# Nanobody replacements against the yeast phosphatase YCH1

The target was the CDC25-like phosphatase YCH1 from Saccharomyces cerevisiae.

Target sequence: MDSYSITNVKYLDPTELHRWMQEGHTTTLREPFQVVDVRGSDYMGGHIKDGWHYAYSRLKQDPEYLRELKHRLLEKQADGRGALNVIFHCMLSQQRGPSAAMLLLRSLDTAELSRCRLWVLRGGFSRWQSVYGDDESVTAGYLPDLWR

Starting nanobody, numbered sequentially rather than by an antibody scheme: EVQLVESGGGLVQPGGSLTLSCAASGSISNFLMMAWYRQAPGKKRELVAEIIWDDDTHYMDSVKGRFTISRDNAKNSVYLQMNSLRAEDTAVYYCAAYVIDYDFDVDSHWGQGTLVTVSS

The two are predicted to dock like this:
Amino acid sequence: MDSYSITNVKYLDPTELHRWMQEGHTTTLREPFQVVDVRGSDYMGGHIKDGWHYAYSRLKQDPEYLRELKHRLLEKQADGRGALNVIFHCMLSQQRGPSAAMLLLRSLDTAELSRCRLWVLRGGFSRWQSVYGDDESVTAGYLPDLWR
Amino acid sequence: EVQLVESGGGLVQPGGSLTLSCAASGSISNFLMMAWYRQAPGKKRELVAEIIWDDDTHYMDSVKGRFTISRDNAKNSVYLQMNSLRAEDTAVYYCAAYVIDYDFDVDSHWGQGTLVTVSS
């Protein structure tokens, strides 16, 4: 395949990510994972615990910022076993989330592609907080009044 | 229920130009991306050009520098300007649009296609 399509991005359910967070690794392959939150000004009101914040608009406009994310992910992959499962999300995961996943995917060469598995969190932080917002073990900085 | 209608196909000599148009029946501002695909006889359908919701564009290697995808949200339309046409560009060209709904079904909408023939 000589090109990647945004329509082929894989999605991960919040319940599956929650299970990974409880176990510390992916279920079947027992691989490491990392959440990357690409929200911009709508980041306020909580976030998934241990997630990294890399706003999509900066990833898109600043190649050095995208390179920073890539390097940080590959370093984490090298410190673990198997591929690193990277989970992108925004507020709803309908535009910025899948776009961020594609930005990273297109920046990876063939060897680097084998080191990562890319996902988009289904429903974004909006769905996540509706189920897990009050669970301090997986959600940090939650402000429930902003979601009423 | 979005309908896509392509136009602009036809017969053209090598080196010539055509503009394909794709008019949508409703707003396109919430789509993830819109794209042009083509299918030549006996070949698989292939992605030619895409325009993402934030106006980033991507092209297959063989059309880079010759084709330009663009969009006009006010007219709910997407265009493919095709220059320096070659015989291998002969195909039926399809407009497609993709949106990810709240339940995360990928909804795709397709036109019926417009034939482009490049022949000397």

All structures here were modeled, and every effect on binding is a prediction drawn from them, not a measurement.

## M33L

In the starting nanobody, Met33 of CDR1 rested against the target's Ile6. Leucine left computed binding essentially unchanged, and the starting design remained the current lead. Leu33 kept that contact and reached the target's Met102, suggesting that either aliphatic side chain suited this hydrophobic patch.

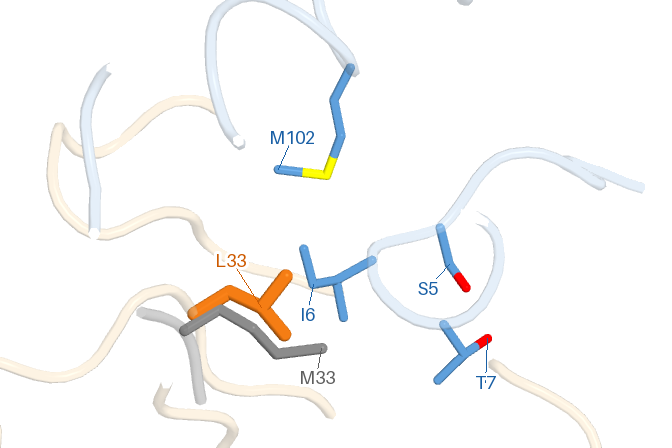
M33L near Ile6 and Met102, with the old side chain gray, the new one orange and target residues blue. The close-ups each come from a single predicted structure, whose polar contacts are dashed; the description keeps to bonds found in a majority of the models.

## L32N+I100E

Leu32 in CDR1 lay against the target's Ile6 and Pro98, and Ile100 in CDR3 against its Tyr11 and Gln94. The pair was predicted to weaken binding severely. No reliable pose emerged, but polar groups would plausibly pay to shed water against these largely nonpolar surfaces.

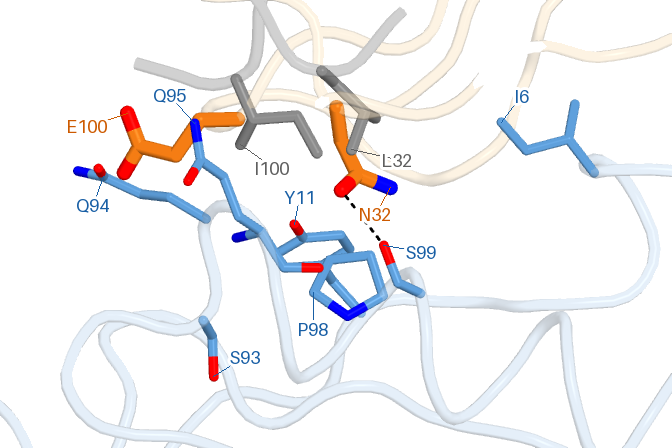
L32N+I100E with the target's Ile6, Tyr11, Gln94 and Pro98.

## L32Y+F104S

Leu32 contacted the target's Ile6 and Pro98, while Phe104 in CDR3 covered its Arg122 and Gly123. Computed binding held about level, and neither replacement was kept. Tyr32 preserved leucine's contacts and hydrogen-bonded to the target's Ser99; Ser104 bonded to its Gly123 backbone. Losses elsewhere, including the binder's Met33 contact, may have offset these gains.

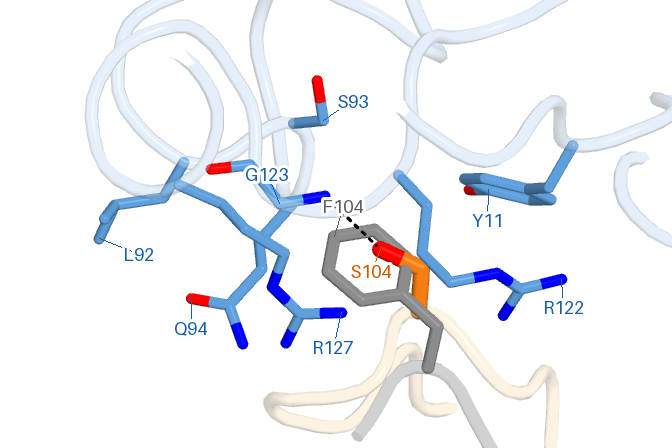
F104S with the target's Tyr11, Arg122 and Gly123.

## D101N+Y102E

In CDR3, Asp101 made a backbone hydrogen bond to the target's Gln94, and Tyr102 grazed its Gln94 and Arg127. Computed binding probably went down. Asn101 only brushed Gln94, Glu102 found no lasting partner, and packing on the target's Ile6 and Thr7 disappeared, hinting at a looser fit.

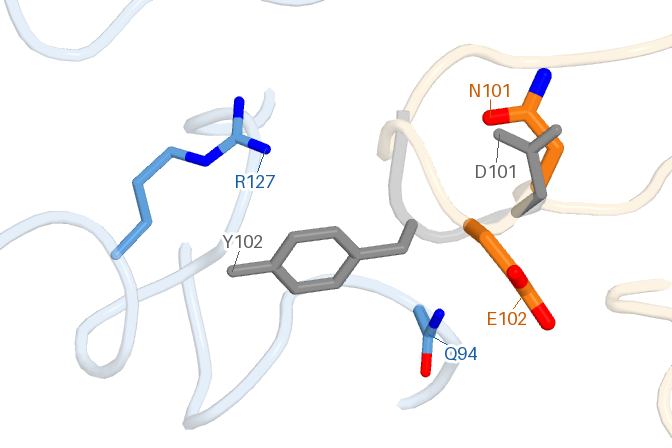
D101N+Y102E with the target's Gln94 and Arg127.

## F31L+F104D

Phe31 in CDR1 made a backbone hydrogen bond to the target's Gln95; Phe104 made one to its Arg122 and lay over Arg122 and Gly123. These replacements were predicted to diminish binding. The complex could not be placed with confidence, so the cause remained unclear.

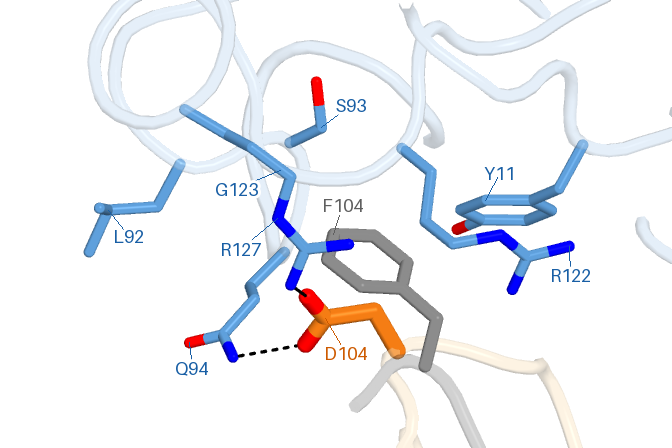
F104D with the target's Arg122, Gly123 and Arg127.

## W53H+F104T

Trp53 in CDR2 nestled among the target's Tyr56, Gln95 and Arg96, hydrogen-bonding to Ser99 and the Gln95 backbone. Phe104 lay over the target's Arg122 and Gly123. Computed binding went down sharply, leaving no dependable pose. Histidine may have been too small to stand in for the indole, though Thr104 could also have contributed.

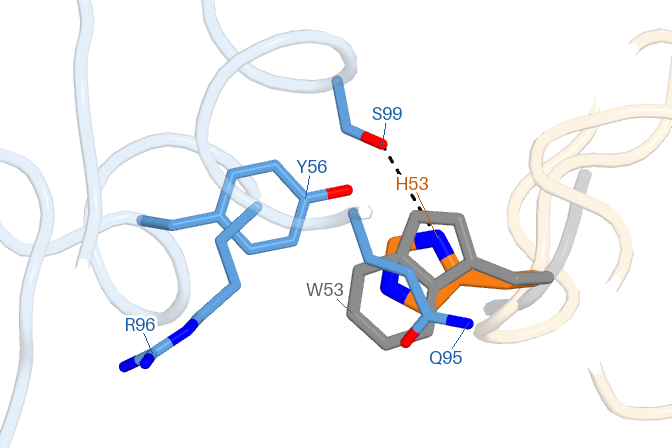
W53H with the target's Tyr56, Gln95, Arg96 and Ser99.

## N30S+I52F

Asn30 in CDR1 skimmed the target's Gln95, and Ile52 in CDR2 scarcely reached its Ile6 and Ser99. This design was predicted to strengthen binding and became the current lead.

Ser30 stayed peripheral, whereas Phe52 settled against the target's Ser99 and Met102. The pose shifted, bringing the binder's Leu32 against Gln95 and its Ile100 against Pro98 of the target, while its Asp56 lost a salt bridge to the target's Lys60. The ring likely filled space along the helix that isoleucine could not, although the replacements were not separated.

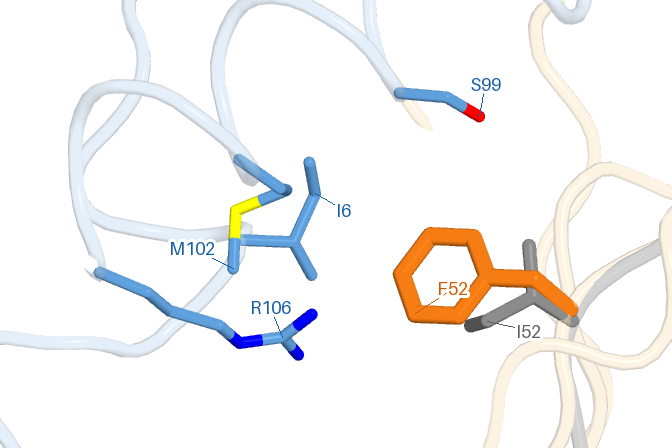
I52F with the target's Ile6, Ser99 and Met102.

## D103E

In the current lead, Asp103 of CDR3 formed a salt bridge with the target's Arg127. With glutamate, computed binding went down slightly. Glu103 merely brushed the target's Arg122, and the neighboring binder residue Tyr102 also left Arg127. Keeping the charge apparently did not preserve this loop's geometry.

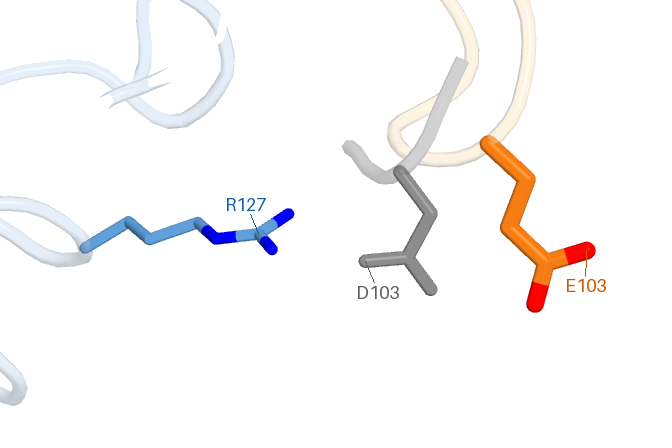
D103E with the target's Arg127.

## I100V+Y102E

Ile100 now touched the target's Tyr11, Gln94 and Pro98, and Tyr102 leaned on its Gly123 and Arg127. The pair was predicted to weaken binding slightly. Val100 retained only the Gln94 packing, Glu102 had no stable contact, and the binder's Asp103 lost its salt bridge. Reduced packing at either position could account for the decline.

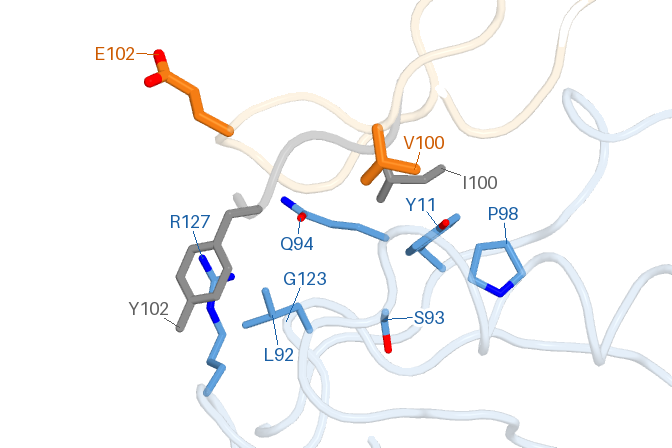
I100V+Y102E with the target's Tyr11, Gln94, Pro98 and Arg127.

## W53T

Trp53 still sat against the target's Tyr56, Gln95 and Arg96 and bonded to Ser99. Threonine alone was predicted to diminish binding drastically. No trustworthy pose remained, which suggested that the broad indole, with its hydrogen-bond donor, was an anchor that smaller side chains could not replace.

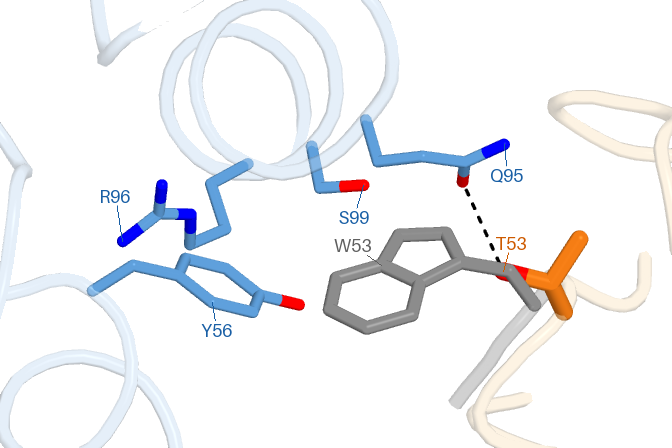
W53T with the target's Tyr56, Gln95, Arg96 and Ser99.

## D103E+F104G

Asp103 paired with the target's Arg127, while Phe104, in the shifted pose, only grazed its Arg122. Computed binding went up, and both replacements passed into the current lead.

Glu103 touched the arginines only lightly, but Gly104 made a backbone hydrogen bond to Arg122, and the binder's Asp101 gained one to the target's Gln94. Since D103E alone had been slightly unfavorable, the gain pointed to glycine. It may have let the loop settle by removing an underused ring and freeing the backbone.

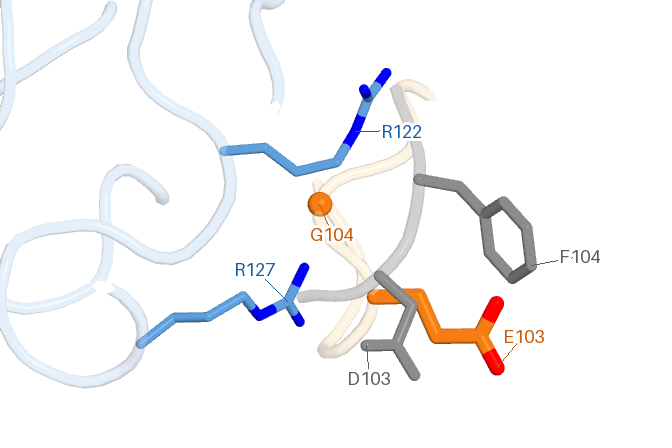
D103E+F104G with the target's Arg122 and Arg127.

## H58Y+E103D

His58 in CDR2 lay against the target's Arg106 and hydrogen-bonded to it; Glu103 skimmed its Arg122 and Arg127. The combination was predicted to weaken binding. Asp103 recovered the Arg127 salt bridge, but Tyr58 touched Arg106 without the hydrogen bond, a loss that may have outweighed the restored charge pair.

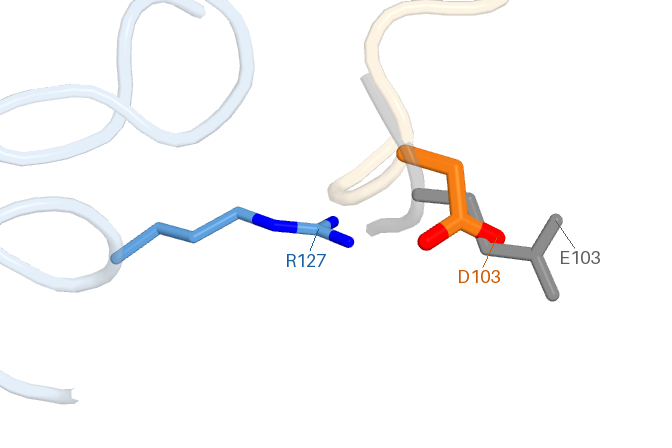
E103D with the target's Arg127.

## Y102E+G104F

Tyr102 had only a glancing contact with the target's Gln94, and Gly104 bonded through its backbone to the target's Arg122. Computed binding went down steeply. Glu102 again lacked a steady partner. Phe104 spread across the target's Gln94, Arg122, Gly123 and Arg127, yet the binder's Ser29, Ser30 and Phe31 lost their backbone bonds to the target's Gln95. Added bulk in CDR3 may have levered CDR1 away, though the glutamate could share the blame.

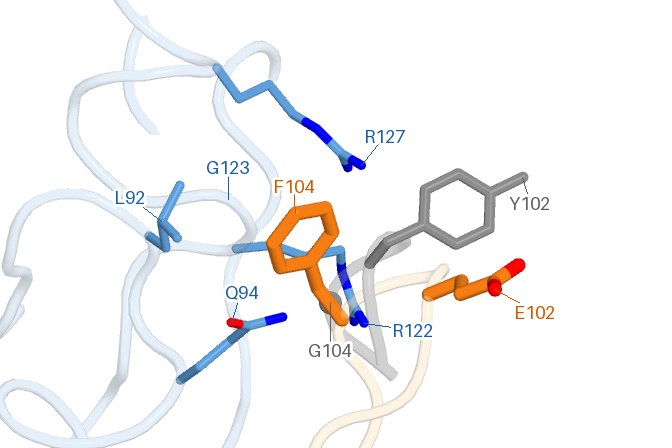
Y102E+G104F with the target's Gln94, Arg122, Gly123 and Arg127.

## H58Y

His58, hydrogen-bonded to the target's Arg106, was now replaced on its own. Tyrosine was predicted to diminish binding. It again kept the packing without the bond, and the binder's Ser30 lost its backbone bond to the target's Gln95. Histidine's ring nitrogen probably offered an acceptor where the more distant tyrosine hydroxyl could not, which could also explain H58Y+E103D.

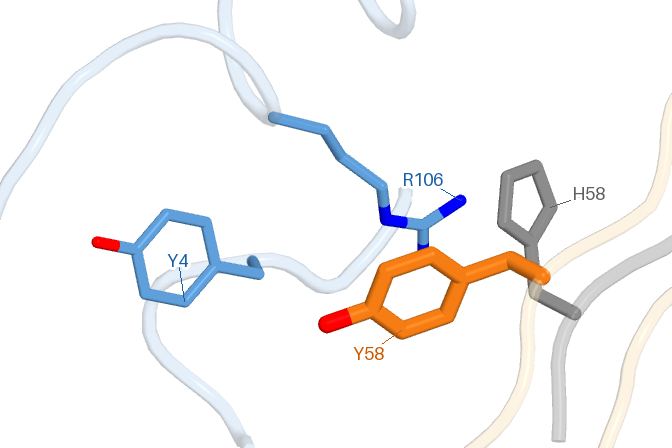
H58Y with the target's Tyr4 and Arg106.

## F52I+E103T

Phe52 rested on the target's Met102, and Glu103 lay at the fringe of its Arg122 and Arg127. A large drop in computed binding followed. Thr103 made a backbone bond to Arg127, but Ile52 fell short of Met102, and CDR1 lost its backbone bonds to the target's Gln95. This fitted a role for Phe52 in setting the pose, without isolating it.

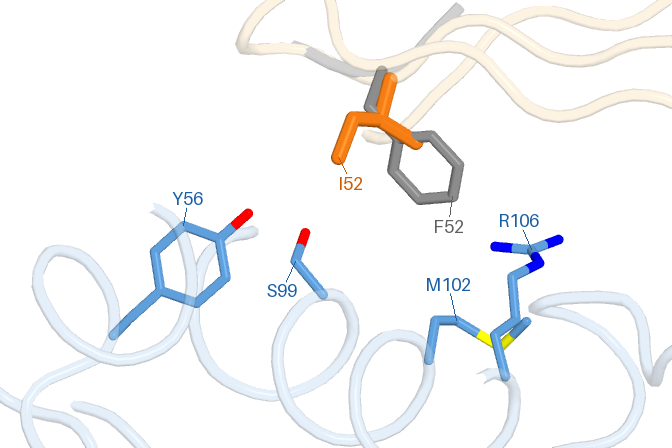
F52I with the target's Tyr56, Ser99 and Met102.

## V106L

Val106 in CDR3 contacted the target's Tyr11. Leucine was predicted to boost binding and was kept. Leu106 spanned the target's Tyr11 and Ile6, and the extra hydrophobic contact apparently outweighed the loss of backbone bonds from the binder's Ile100 and Asp101 to the target's Gln94.

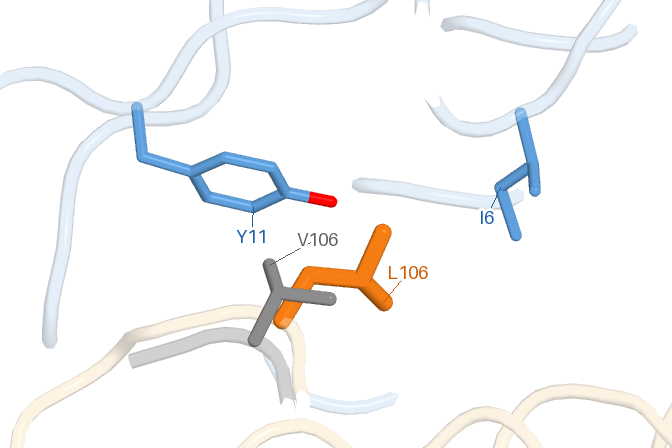
V106L with the target's Ile6 and Tyr11.

## N30S+I52F+D103E+F104G+V106L

The best design overall carried these replacements and was predicted to bind far more strongly than the starting nanobody, with a confidently modeled interface.

Final sequence: EVQLVESGGGLVQPGGSLTLSCAASGSISSFLMMAWYRQAPGKKRELVAEIFWDDDTHYMDSVKGRFTISRDNAKNSVYLQMNSLRAEDTAVYYCAAYVIDYEGDLDSHWGQGTLVTVSS

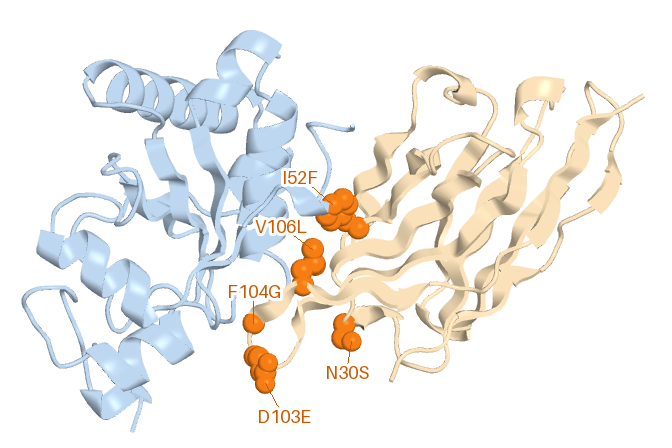
The whole final complex, with the target pale blue, the binder pale orange and side chains that differ from the start as orange spheres.

## What YCH1 wants from a binder

The predictions favored an aromatic core in CDR2, with Trp53 against the target's Tyr56, Gln95 and Arg96, and Phe52 on its Met102. Polar partners for basic residues surrounded that core: in the final model, the binder's Glu50, Asp56 and His58 engaged the target's Arg106, and its Asp54 paired with the target's Lys60.

The target's Ile6, Tyr11 and Pro98 were best served by hydrophobic side chains at binder positions 32, 33, 100 and 106, with leucine preferred over valine at 106. In the shifted pose, the predictions also favored glycine at binder position 104 and a CDR1 backbone within bonding reach of the target's Gln95.

They argued against shrinking the binder's Trp53 or exchanging its His58 for tyrosine. On the weaker evidence of paired replacements, they also disfavored Asn32 with Glu100, glutamate at 102, and a return to Ile52. Extra CDR3 contacts were not favored when they came at the expense of CDR1's hold on the target.